# Swapping side chains on a minibinder for a CENP-V/GFA domain protein

The target was a CENP-V/GFA domain-containing protein from Pseudomonadota: MSRSGGCLCGKVRYEAKADPMMTGVCHCKNCQKQAGSAFSTLAAFQKADLSFSGEMSLYEDSDTDTGNTVKRFFCGTCGSPLYSQVPAQPDMAYLKTGTLDDTEGFVAMFHCWSSTKQDWVELNPDVPAFEQNPPG

The starting design, a 73-residue minibinder: GRKHTPKEQYKAAKEAILLYMEIYKDERKEAEERAAAGDPEGIELLAKLNDPNYNQAAFIHFMAAFMKWYREQ

Structure prediction before any mutation:
Amino acid sequence: MSRSGGCLCGKVRYEAKADPMMTGVCHCKNCQKQAGSAFSTLAAFQKADLSFSGEMSLYEDSDTDTGNTVKRFFCGTCGSPLYSQVPAQPDMAYLKTGTLDDTEGFVAMFHCWSSTKQDWVELNPDVPAFEQNPPG
Amino acid sequence: GRKHTPKEQYKAAKEAILLYMEIYKDERKEAEERAAAGDPEGIELLAKLNDPNYNQAAFIHFMAAFMKWYREQ
Repeated sequence: MSRSGGCLCGKVRYEAKADPMMTGVCHCKNCQKQAGSAFSTLAAFQKADLSFSGEMSLYEDSDTDTGNTVKRFFCGTCGSPLYSQVPAQPDMAYLKTGTLDDTEGFVAMFHCWSSTKQDWVELNPDVPAFEQNPPG
Repeated sequence: GRKHTPKEQYKAAKEAILLYMEIYKDERKEAEERAAAGDPEGIELLAKLNDPNYNQAAFIHFMAAFMKWYREQ
């Protein structure tokens, strides 16, 4: 995987100065809608390790199963989702890995929210899957 | 450390998660026993272990530390 990426139209760019803390797949319904997909592929970073150029739009997703607000940053021009932040975890950012310049070598270390996974999606049984967020 | 294949990284991540879950179970058991005995540190730890935001952050930091160590092998 690259350490750089951006939105579809190129107006938003980012670079990471370190490797991600972990990489995984989220199957929750809000991630499905925000990604326009059966799931979202994520890389967790220290927010301080990410630098962005270009303006992002923000959607504050407050209708979550945990009651937490999730800040969902995206490109207002092309709609590409870039990253999410949970205010209760202020030093972390969850990057949408589909926006990386090179996605080769992505590894799903685990799945979360498998309880809402679309039935047709088959998971590698060797990869841990949590019904919600880990640890349980 | 050497370059690891995706399959090797899957195995390492699985091992890290299994180890984390054992540590989490042991820590929860200890916190529950201490809280039942009225120990203020046990009560505080149990409250942290019941907080989903604390738990998610703790898990991700553990995974980051383990995978960093693994890549250095």

The site was largely nonpolar. Binder helix 3 lay across the target's strand residues Met21, Met22, Ala44, Met92 and Tyr94, while helix 1 followed target loops bearing Val107, Met109, Pro128, Phe130 and Pro135. All structures and outcomes described here were predicted by a model, and none was measured.

Each candidate was compared with the current lead, initially the starting design. Swaps always refer to binder positions.

## Y10M/Q56E

Y10M/Q56E was far inferior by the score. Binder Tyr10 had rested on target Val107 and Val127, and binder Gln56 had hydrogen-bonded to target Gln89. The candidate could not be placed reliably, so the cause remained open, though a partly buried glutamate may have been costly.

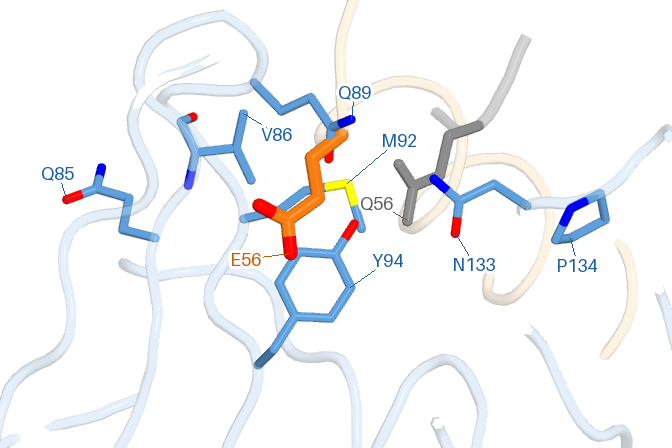
Q56E overlaid on the earlier pose near target Gln89 and Asn133, with the old side chain gray, the new one orange and target residues blue. Here and below, any dashes link polar atoms that lie close in one sampled model; the text goes by what most predictions agree on, which may be fewer bonds.

## K14Q/I60R

Predicted affinity was much lower with K14Q/I60R. Binder Lys14 had touched target Pro128, while binder Ile60 had nestled among target Met21, Met22, Ala44, Met92 and Tyr94. No dependable pose emerged, plausibly because this greasy patch could not accommodate a charge.

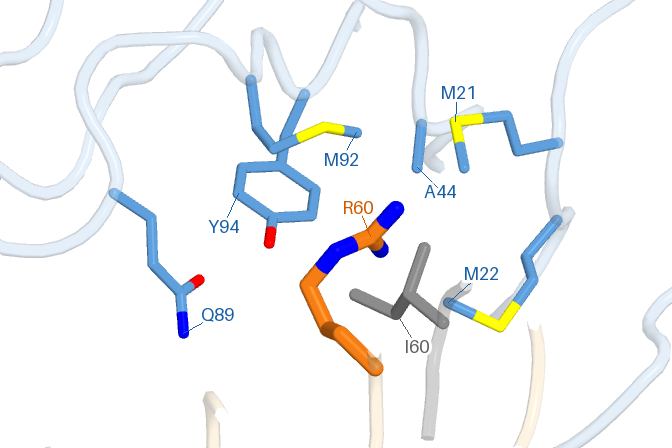
I60R among target Met21, Met22, Met92 and Tyr94.

## Y20F/N53I

Y20F/N53I was predicted to weaken binding. Binder Tyr20 had only grazed target Pro135, whereas binder Asn53 had hydrogen-bonded to target Asn68 and touched Ala88. Isoleucine's side chain cannot make that bond, a possible explanation, although the candidate's placement was uncertain.

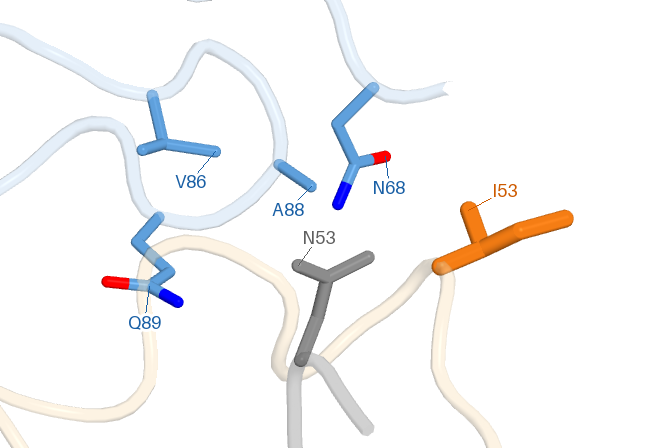
N53I overlaid on the earlier pose, beside target Asn68 and Ala88.

## F59S/I60L

With F59S/I60L, the modelled interface deteriorated sharply, leaving no trustworthy pose. Binder Phe59 had fitted against target Phe110, Phe130 and Pro134, a space that small, polar serine probably could not fill. Leucine kept binder position 60 nonpolar, but its different branching may also have mattered.

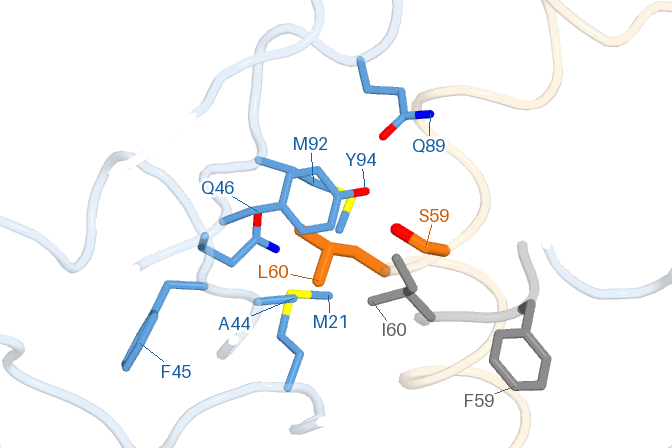
F59S/I60L overlaid on the earlier pose, with target Met21, Ala44 and Tyr94.

## Y10R/Q56V

The Y10R/Q56V candidate was predicted to bind much more tightly and became the current lead. Binder Arg10 kept tyrosine's contact with target Val107 but not Val127. Binder Val56 gave up the hydrogen bond to target Gln89 and leaned on Asn133 instead, while binder Arg71 reached target Asp19.

A compact nonpolar group may have suited position 56 better than glutamine or glutamate, since polar groups pay a price for leaving water. Neither swap was tested alone, however.

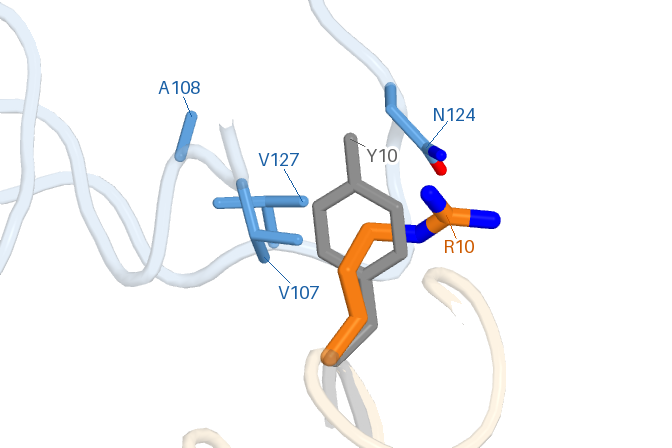
Y10R beside target Val107 and Val127.

## M21H/A64S

M21H/A64S left predicted affinity about level, and the current lead stayed. Binder Met21 had touched target Pro135; histidine hydrogen-bonded to that residue's backbone and met target Phe130. Binder Ser64 preserved alanine's packing and backbone hydrogen bond with target Met21. Gains elsewhere came with binder Tyr24 leaving target Pro135, so the changes perhaps cancelled.

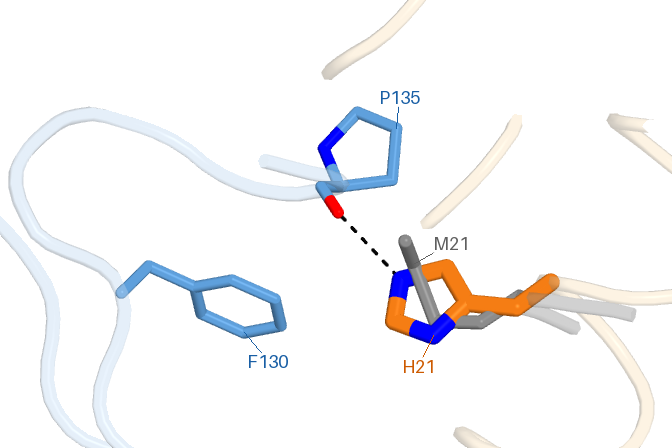
M21H beside target Phe130 and Pro135.

## R10M/M21Y

R10M/M21Y was predicted to weaken binding greatly. Binder position 10 moved from target Val107 to Met109, and binder position 21 from target Pro135 to Phe130. The whole binder shifted, losing contacts made by its Gln9, Ala13 and Asn53. New contacts through its Ile17 and Tyr20 apparently did not compensate.

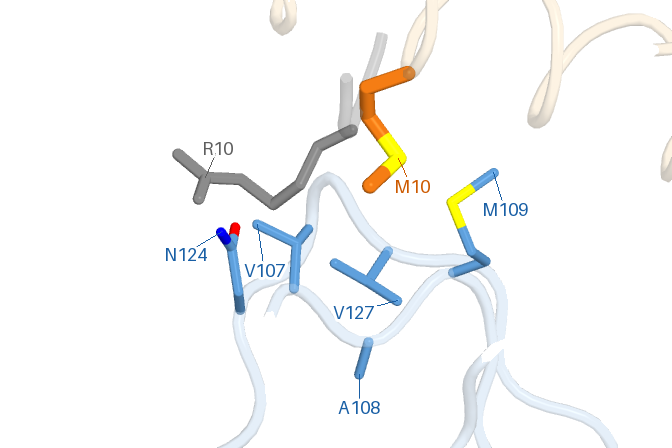
R10M near target Val107 and Met109.

## N53F/I60W

The modelled interface deteriorated badly with N53F/I60W. Binder Phe53 touched target Asp63, Asn68 and Val70 but lacked asparagine's hydrogen bond. Binder Trp60 reached target Leu42, Ala44 and Phe110 while abandoning Met21 and Met92. The added bulk probably drove the accompanying shift in pose, which broke the backbone bond between binder Ala64 and target Met21.

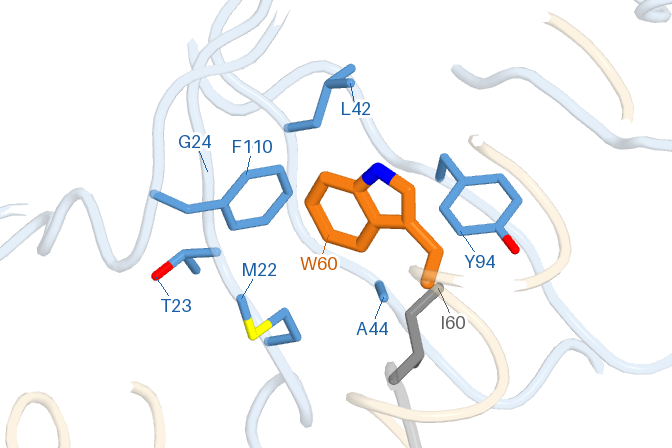
I60W among target Met22, Leu42, Tyr94 and Phe110.

## R10E/K14N

R10E/K14N was inferior by the score. Binder Glu10 left target Val107 for Val127 and a hydrogen bond to Asn124. Binder Asn14 stayed on target Pro128 and bonded to the backbone of Asp126. These contacts did not explain the decline; extra hydrogen bonds are no guarantee of improvement.

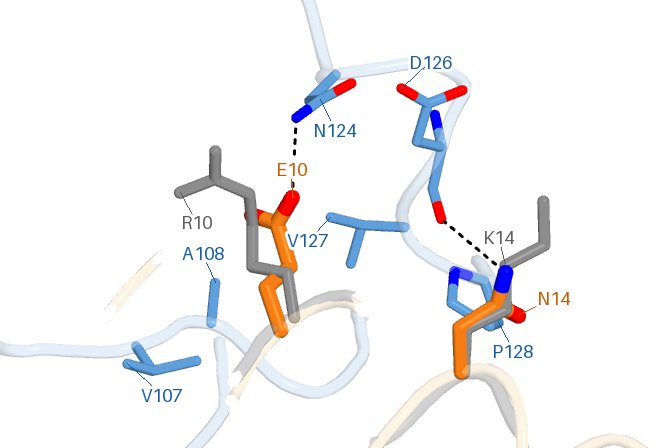
R10E/K14N near target Asn124, Asp126 and Pro128.

## I17N/Y24S

Predicted affinity was lower for I17N/Y24S. In the current lead, binder Ile17 touched target Phe110 and Pro128; asparagine retained only Pro128. Binder Ser24 lost tyrosine's hold on target Pro135. Both swaps removed nonpolar surface, which likely loosened packing against these loops.

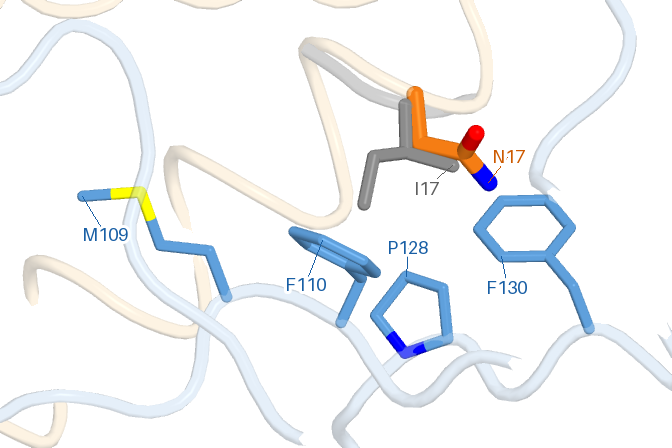
I17N near target Phe110 and Pro128.

## Q9H/A13M

Q9H/A13M was comparable by the score and was not kept. Binder His9 lost glutamine's contact with target Val107, while binder Met13 extended beyond alanine's partner, target Met109, to Met22. The binder shifted, making new contacts along helix 1 but detaching its Asn53 from target Asn68 and Ala88, seemingly an even trade.

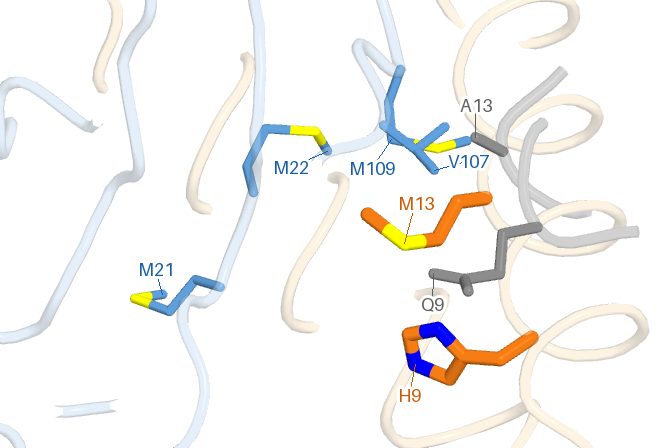
Q9H/A13M near target Met22, Val107 and Met109.

## P6K/I60V

P6K/I60V made little difference to predicted binding, so the current lead stood. Binder Lys6 met target Gly105 and Val107, which proline had at most brushed, but binder Arg10 let go of Val107. Binder Val60 lost target Tyr94 yet kept Met21, Met22 and Met92, suggesting that a smaller side chain branched like isoleucine was tolerated.

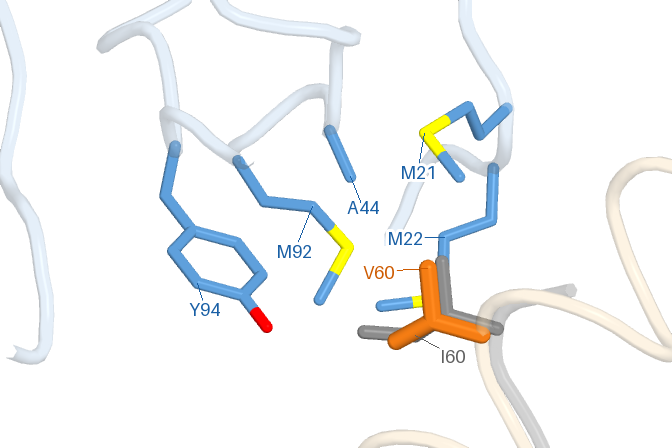
I60V among target Met21, Met22, Met92 and Tyr94.

## Y20W/M21L

With Y20W/M21L, the modelled interface improved, and this candidate became the current lead. Where tyrosine had scarcely reached target Pro135, binder Trp20 lay against both Pro134 and Pro135. Binder Leu21 kept methionine's contact with target Pro135 and added Phe130. Aromatic faces pair well with proline rings, so fuller coverage of this loop plausibly explained the pair's gain.

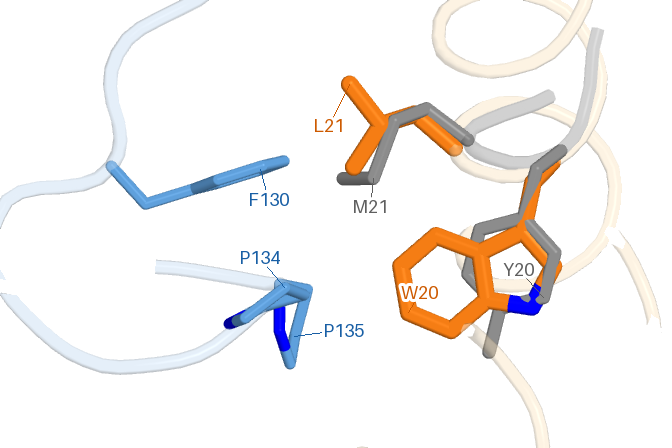
Y20W/M21L beside target Phe130, Pro134 and Pro135.

## Y24M/R71I

The Y24M/R71I candidate was predicted to bind more weakly. Binder Tyr24 had rested on target Pro135, and binder Arg71 had formed a salt bridge with target Asp19. Neither replacement engaged the target consistently, so either loss could have been responsible.

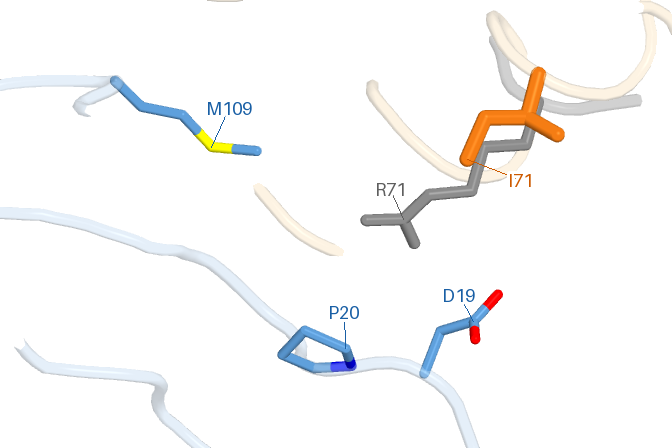
R71I near target Asp19 and Pro20.

## R10L/A13I

R10L/A13I lowered predicted affinity. Binder Leu10 only skimmed the area around target Val107, where arginine had packed. Binder Ile13 touched target Met109 just as alanine had, and binder Gln9 lost target Val107. Looser contact there may have outweighed gains along helix 3.

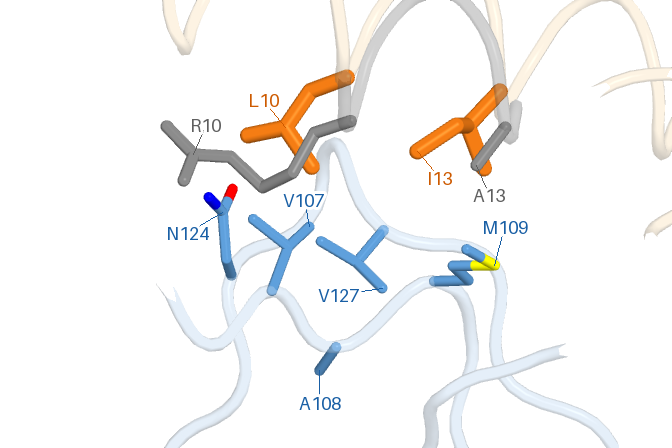
R10L/A13I near target Val107 and Met109.

## A13K/A64I

A13K/A64I proved far inferior by the score. Binder Ala13 had sat against target Met109, and binder Ala64 close enough to target Met21 for their backbones to hydrogen-bond. Charge or crowding may have disrupted these close approaches, but the candidate had no reliable pose to confirm it.

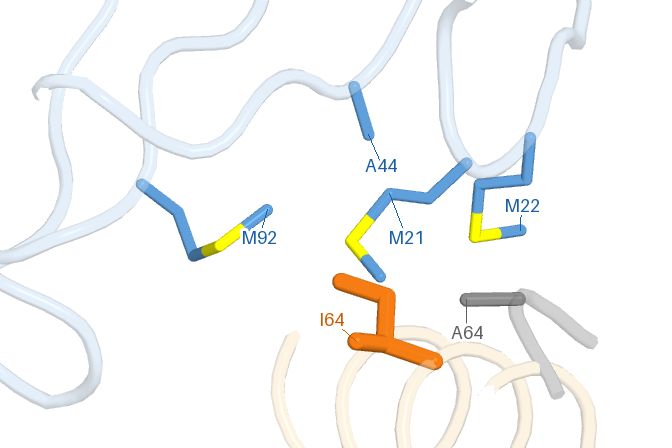
A64I near target Met21 and Met92.

## The resulting design

The best design overall carried Y10R/Q56V and Y20W/M21L. It was far superior to the start by the score, and its interface was modelled with confidence.

Its sequence: GRKHTPKEQRKAAKEAILLWLEIYKDERKEAEERAAAGDPEGIELLAKLNDPNYNVAAFIHFMAAFMKWYREQ

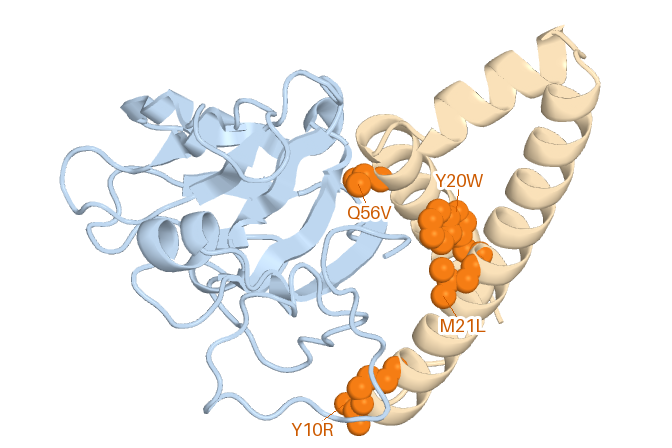
The final complex, with the target pale blue, the binder pale orange and the side chains changed by Y10R/Y20W/M21L/Q56V as orange spheres.

## What this target wants from a binder

The predictions favored a nonpolar core on binder helix 3: aromatic Phe59 against target Phe110 and Phe130, isoleucine or valine at binder position 60 among the target's methionines, and compact Val56 alongside. On helix 1, they favored covering the target's proline-rich loop with the binder's nonpolar and aromatic Ile17, Trp20, Leu21 and Tyr24.

Around that core, they favored binder Arg10 on target Val107, binder Asn53 hydrogen-bonded to target Asn68, and binder Arg71 paired with target Asp19. A small alanine or serine at binder position 64 preserved the backbone bond to target Met21.

Because swaps came in pairs, warnings about single positions remain inferences. On the binder, the predictions disfavored charge at 13, 56 or 60, added bulk at 60 or 64, nonpolar replacements at 53 or 71, and small polar residues at 17, 24 or 59.